# Fitting a minibinder to an Arthrobacter DUF6968 protein

The binder covers a patch where a strand, a helix and several loops meet on a DUF6968 domain-containing protein from Arthrobacter.

Target sequence: MTDAESPYAFDPSCVIASRSLRTADGGGVTVRLCAPRRMPDAPGDWYCAFRIEGPGVEKPDGYALGIDAVQSLLLATVSIGNRLALTAQPLTFLGGSELGFPRTTEHGTELLL

Starting 80-residue minibinder: MSRKLVHKRDDLEIYYDPEEKRVYATWKDKDGRQREVSFPESLIQLDKNGFLTRKSKYPVASELFEYTEDMAKIQNALLR

The two are predicted to dock like this:
Amino acid sequence: MTDAESPYAFDPSCVIASRSLRTADGGGVTVRLCAPRRMPDAPGDWYCAFRIEGPGVEKPDGYALGIDAVQSLLLATVSIGNRLALTAQPLTFLGGSELGFPRTTEHGTELLL
Amino acid sequence: MSRKLVHKRDDLEIYYDPEEKRVYATWKDKDGRQREVSFPESLIQLDKNGFLTRKSKYPVASELFEYTEDMAKIQNALLR
């Protein structure tokens, strides 16, 4: 009920980037990130939608808001990083544990590449 | 009192603690219960009067969205 009619919905035709991750049992988790768009209810500000799909993902759709396109994009990548870090399943990218998204830590927002 | 108020609107209050270098946000959930979360100071910028800059409101909102199901309420409390 909470995200069914979000005005900031994920649109697969707007995907600008994707990444495939692996679970320990060989399953796949896909991250898709859309181009930032103007908020329909606040045209001076922006949103950036994303979708995380795979086994054990409970809330696949998400978005971040921003004061401009750049901020919304960066905050979306942080939201992705935070959600992936909180999944119950260990994930890898290219065989490693660093998934390549920024995330919030006790020291702030860190970019681990 | 070490915490400094940096934003207040509706039931959302945001404080900064310079000794802990942490930000504290409090609000009432849909059941009327007071909630509190904290996060690092690096997510905010303050103006010369000690209040959240407009630019900082979305990083704060993004952090709060991880702890609440009412994103519209947080958006309204920070942006209006």

The target patch combines hydrophobic Leu65, Ile67 and Leu75 with polar Asp45, Gln71 and Thr104, and the binder's first helix lies across it. All structures and binding outcomes here come from computation, not measurement. Each variant is made from the baseline, the best design so far, and its substitutions carry forward only if it improves on that design.

## K55Y/P59K

What do tyrosine and lysine bring to the first helix? Together they are predicted to boost binding, and both enter the baseline. Tyr55 keeps the backbone hydrogen bond to target Gln71 and adds packing against Gln71 and Ile67, while Lys59 meets target Leu75 as proline did. Added burial and a more regular helix are both plausible causes.

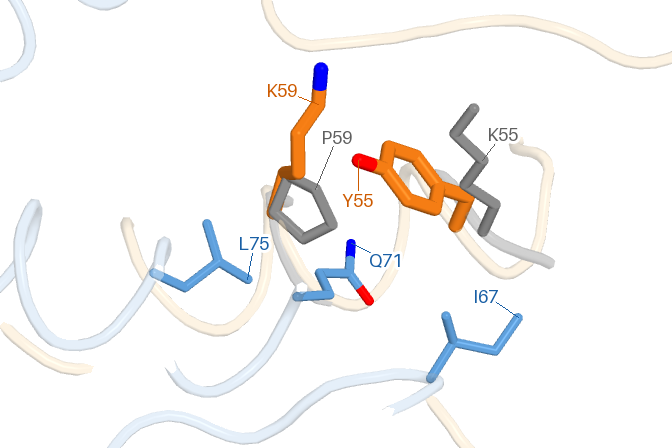
K55Y/P59K near target Ile67, Gln71 and Leu75, with old side chains gray, new ones orange and target residues blue. These views use one predicted model apiece and draw its polar contacts as dashes; the text goes by what most predictions agree on, which may be fewer bonds.

## Q75L

Can leucine replace glutamine in the second helix? The variant is a poorer predicted binder. Leucine still reaches target Leu65 but loses glutamine's hydrogen bond and packing with target Tyr8, suggesting that the amide is useful.

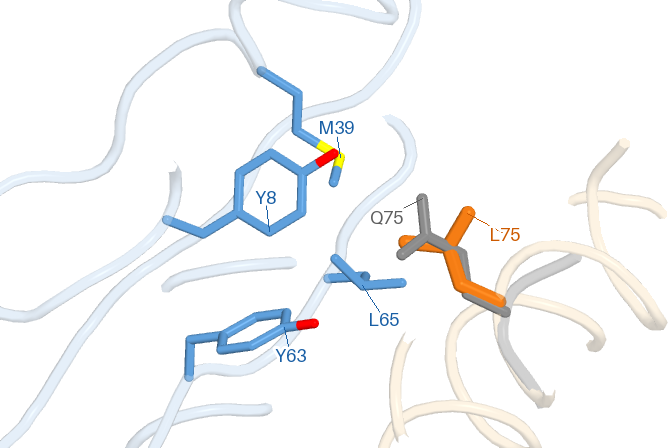
Q75L beside target Tyr8, Met39, Tyr63 and Leu65.

## S62N/M71P

How do asparagine at 62 and proline at 71 fare? Predicted binding is stronger, so both are kept. Ser62 rested against target Leu75, whereas Asn62 contacts target Ala64 and hydrogen-bonds to the Leu65 backbone. Pro71 gives up most of methionine's contact with target Tyr63. The bond to the strand may explain the gain, though neither substitution is tested alone.

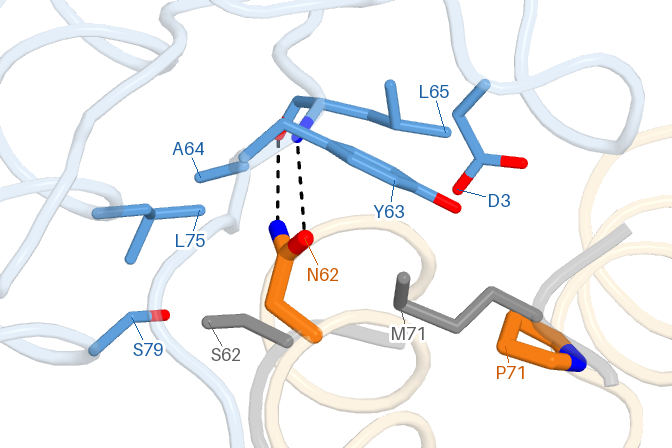
S62N/M71P with target Tyr63, Ala64, Leu65 and Leu75.

## Y58L/Q75W

What if position 58 shrinks while 75 grows? Predicted binding is far weaker. Tyr58 lay against target Asp45, Leu65, Gly66 and Ile67 and hydrogen-bonded to Asp45, while Gln75 bonded to target Tyr8. The variant cannot be placed reliably on the target, and either change could be responsible.

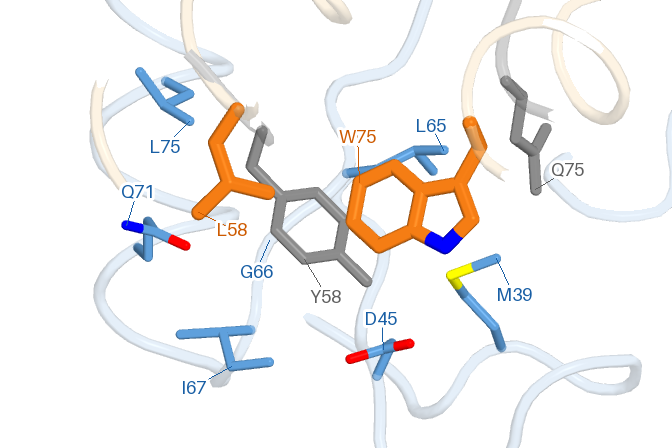
Y58L/Q75W near target Asp45, Leu65, Gly66 and Ile67.

## Y55F/E66A

What follows from removing a hydroxyl at 55 and a charge at 66? The pair underperforms in silico. Phe55 preserves tyrosine's contacts, but Ala66 loses the salt bridge to target Arg83, and binder Asn62 shifts its hydrogen bond away from the target strand. These polar changes seem the likelier cause.

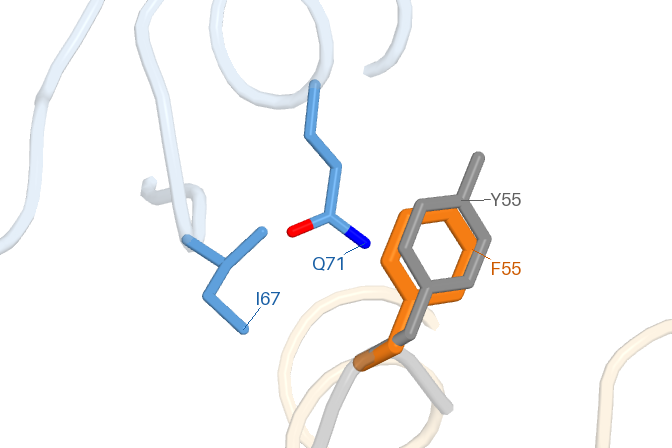
Y55F against target Ile67 and Gln71.

## E66D/Q75S

Do shorter polar side chains suit these positions? They are predicted to diminish binding. Asp66 retains the salt bridge to target Arg83, but Ser75 loses target Tyr8 and only grazes Leu65. As with Q75L, losing the glutamine may be the cost.

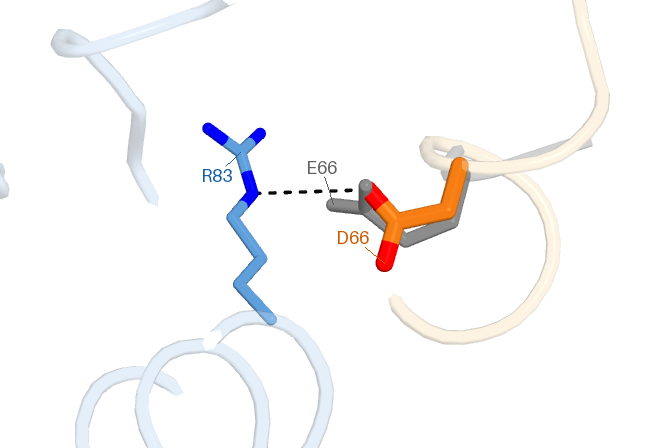
E66D opposite target Arg83.

## Y58E

How does an acid do at 58? This variant is a far poorer predicted binder, with no dependable bound arrangement. Glutamate removes the ring and would put negative charge near target Asp45, both probably unfavorable.

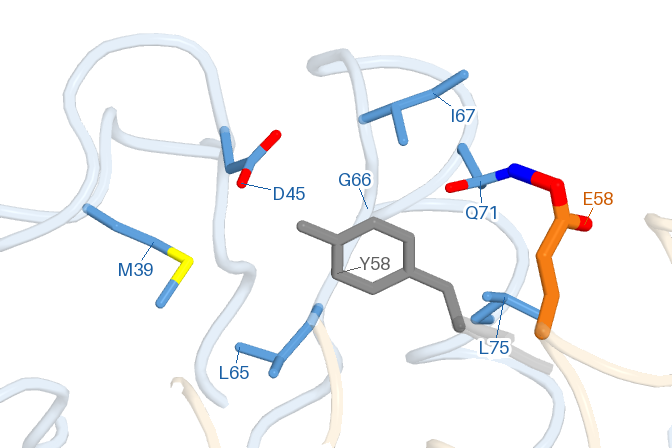
Y58E among target Asp45, Leu65, Gly66 and Ile67.

## K59L

Does leucine serve better than lysine at 59? Predicted binding is weaker. Both side chains contact target Leu75, which would seem to suit leucine, so the contacts do not explain the result.

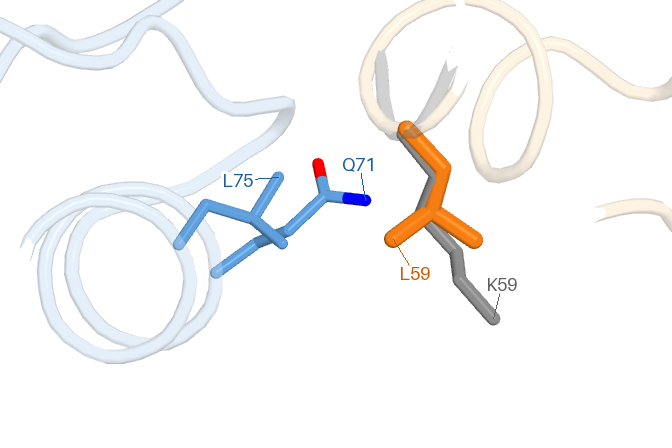
K59L beside target Gln71 and Leu75.

## Y55K/N62S

What happens when these positions revert to their starting residues? The variant underperforms in silico. Lys55 keeps the backbone bond to target Gln71 but lacks the ring's packing, and Ser62 leaves the target strand for Leu75. This supports the joint value of Tyr55 and Asn62 without separating them.

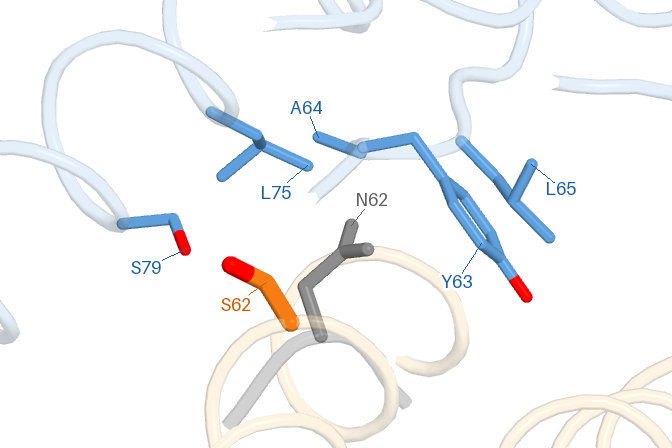
N62S near target Ala64, Leu65 and Leu75.

## Y58S

Can serine's hydroxyl stand in for tyrosine's? The substitution is predicted to diminish binding greatly, and the binder's placement becomes uncertain. Serine is presumably too small to cover the target from Leu65 to Ile67.

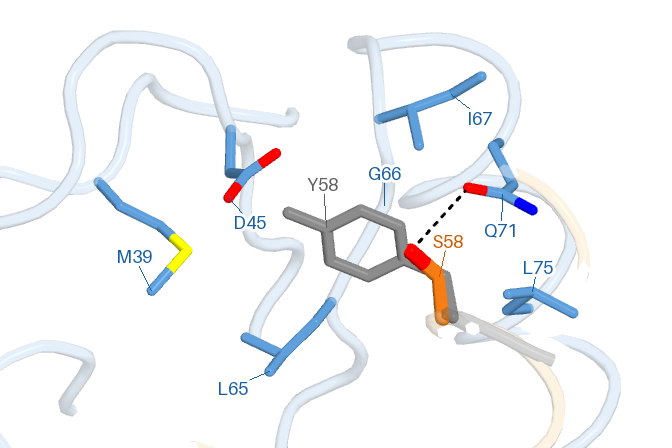
Y58S with target Asp45, Leu65, Gly66 and Ile67.

## L43E

What does a charge do in this binder loop? Predicted binding is about the same, so the baseline stands. Leu43 only brushed target Thr104, Gly108 and Thr109, and Glu43 makes no lasting contact, consistent with a peripheral position.

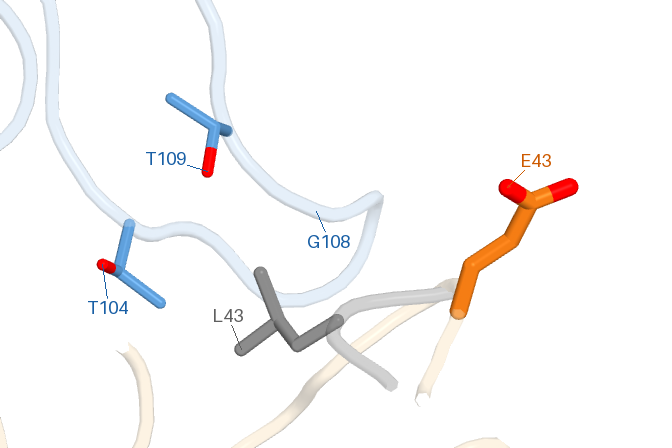
L43E near target Thr104, Gly108 and Thr109.

## E63S/E66Q

What comes of neutralizing these glutamates? The result is a poorer predicted binder. Ser63 loses the hydrogen bond to target Thr104, and Gln66 trades the salt bridge with target Arg83 for contact with Asn82. Either loss could matter.

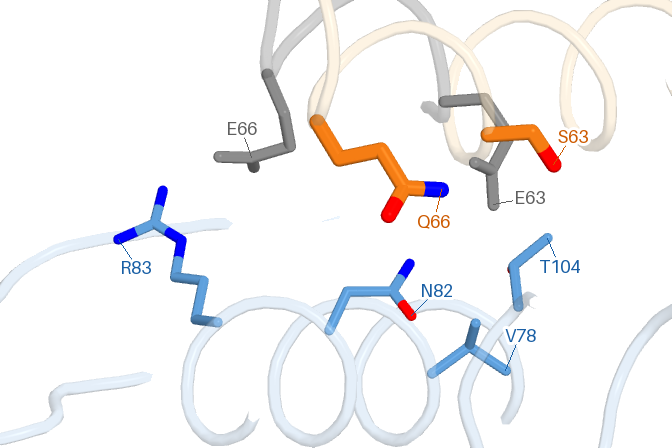
E63S/E66Q facing target Val78, Asn82, Arg83 and Thr104.

## Y55W/E63S

How does a larger ring at 55 combine with serine at 63? Predicted binding weakens. Trp55 reaches the same target residues as tyrosine, Ile67 and Gln71, while Ser63 loses hold of target Thr104. Suspicion again falls on E63S, although it is not isolated.

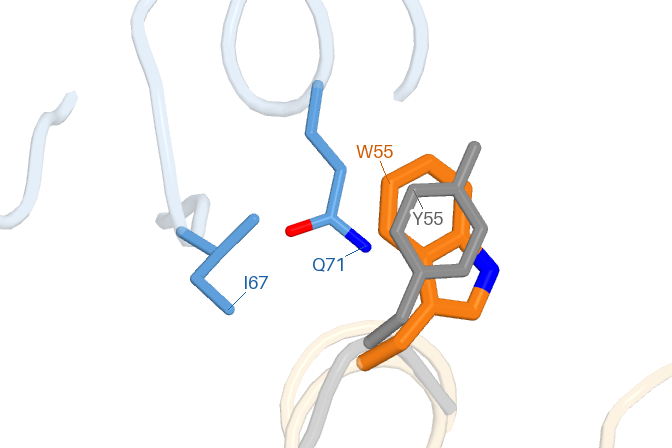
Y55W against target Ile67 and Gln71.

## Y58G/K59R

What do glycine and arginine do side by side? They underperform severely in silico, leaving no trustworthy model of the complex. Arginine preserves the charge at 59, whereas glycine removes the ring covering target Gly66 and may loosen the helix, making it the likelier cause.

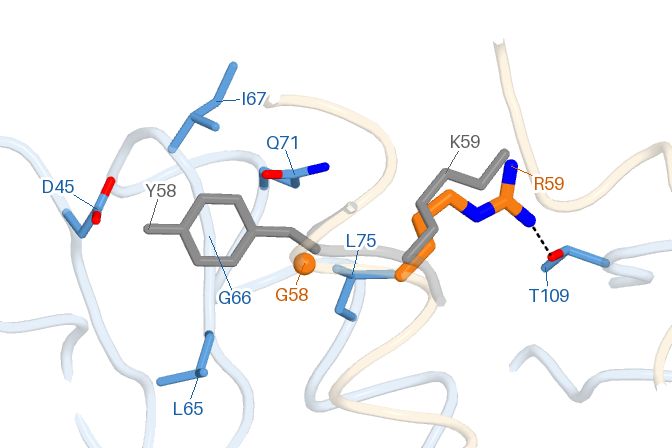
Y58G/K59R near target Asp45, Leu65, Gly66, Ile67 and Leu75.

## P40N/E66D

What if aspartate at 66 accompanies asparagine in the binder's fourth strand? Predicted binding is essentially unchanged, and neither is kept. Pro40 touched target Glu106; Asn40 bonds to that residue's backbone and contacts target His107 and Gly108. Asp66 now only skims target Arg83. Gain and loss may cancel, or both may be small.

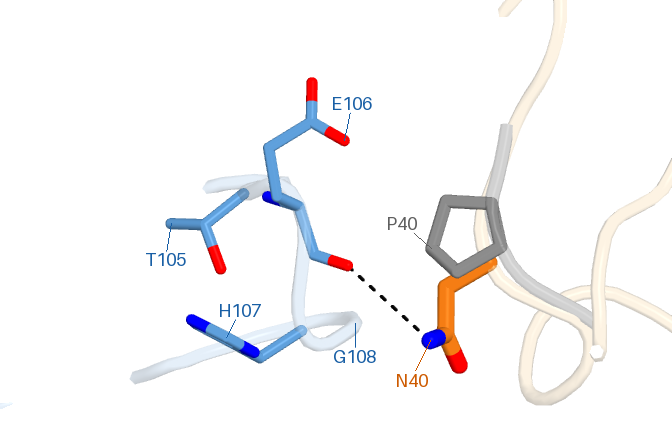
P40N along target Thr105, Glu106, His107 and Gly108.

## Y58Q

Is a neutral amide suitable at 58? Predicted binding is much weaker, and no reliable complex emerges. Glutamine can form hydrogen bonds but lacks tyrosine's broad face, so charge alone probably does not explain Y58E.

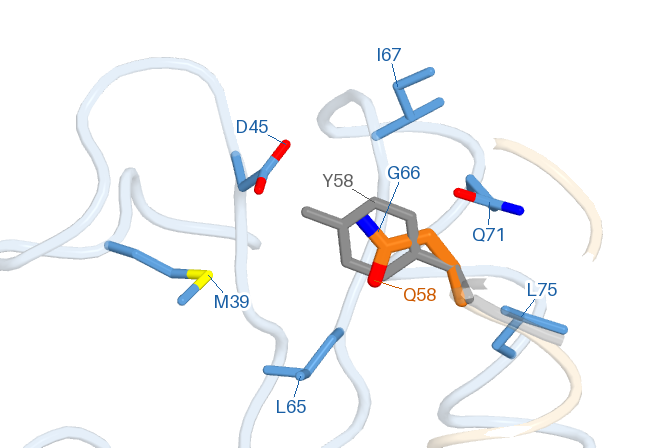
Y58Q among target Asp45, Leu65, Gly66 and Ile67.

## Y58F

What if position 58 loses only its hydroxyl? The variant outperforms the baseline in silico and replaces it. Phe58 gives up the hydrogen bond to target Asp45, keeps the ring's packing and adds contact with target Gln71. The ring appears to be what counts; the hydroxyl's bond may not repay the cost of removing it from water.

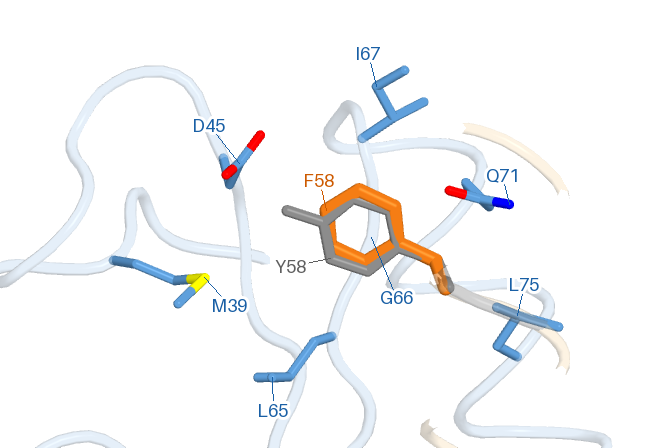
Y58F with target Asp45, Leu65, Gly66, Ile67 and Gln71.

## F58T

Can threonine take phenylalanine's place? It makes a much poorer predicted binder whose position on the target is unresolved. A short, branched side chain probably cannot span the surface that the ring covered, and Phe58 stays.

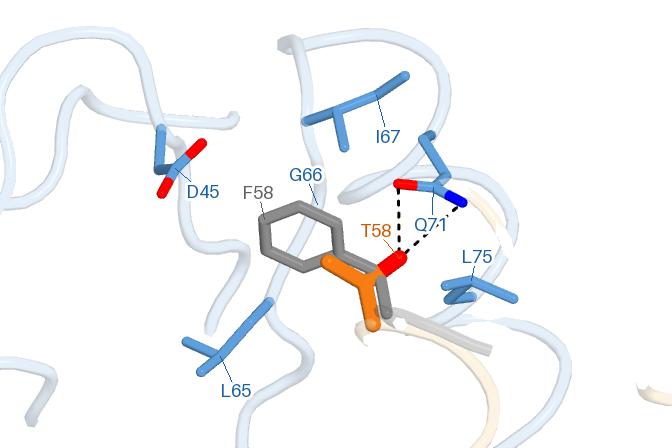
F58T near target Asp45, Leu65, Gly66, Ile67 and Gln71.

## What this target wants from a binder

The best design carries K55Y/Y58F/P59K/S62N/M71P and is a far better predicted binder than the start.

Final sequence: MSRKLVHKRDDLEIYYDPEEKRVYATWKDKDGRQREVSFPESLIQLDKNGFLTRYSKFKVANELFEYTEDPAKIQNALLR

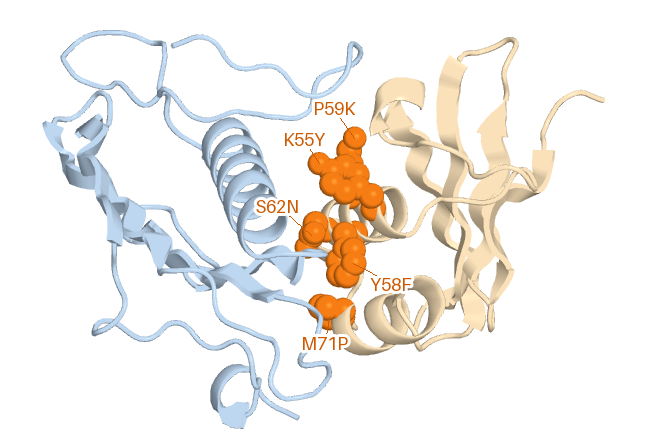
The final complex, with the target pale blue, the binder pale orange and side chains that differ from the start as orange spheres.

Above all, the predictions favor an aromatic ring at binder position 58, preferably phenylalanine, over target Leu65, Gly66 and Ile67. Nearby, they favor Tyr55 against target Ile67 and Gln71, and Asn62 bonded to the target strand, though both are judged from paired substitutions. At 59, lysine is preferred to leucine.

Around this center, the models favor polar side chains long enough to reach their partners: Glu63 for target Thr104 and Asn82, Gln75 for target Tyr8 and, less certainly, Glu66 for target Arg83. Binder Arg54 forms a salt bridge with target Asp45, and binder Phe65 rests on target Tyr63 and Leu65, but neither is varied. The predictions argue against trimming the polar rim or making position 75 hydrophobic, and most strongly against removing the ring at 58.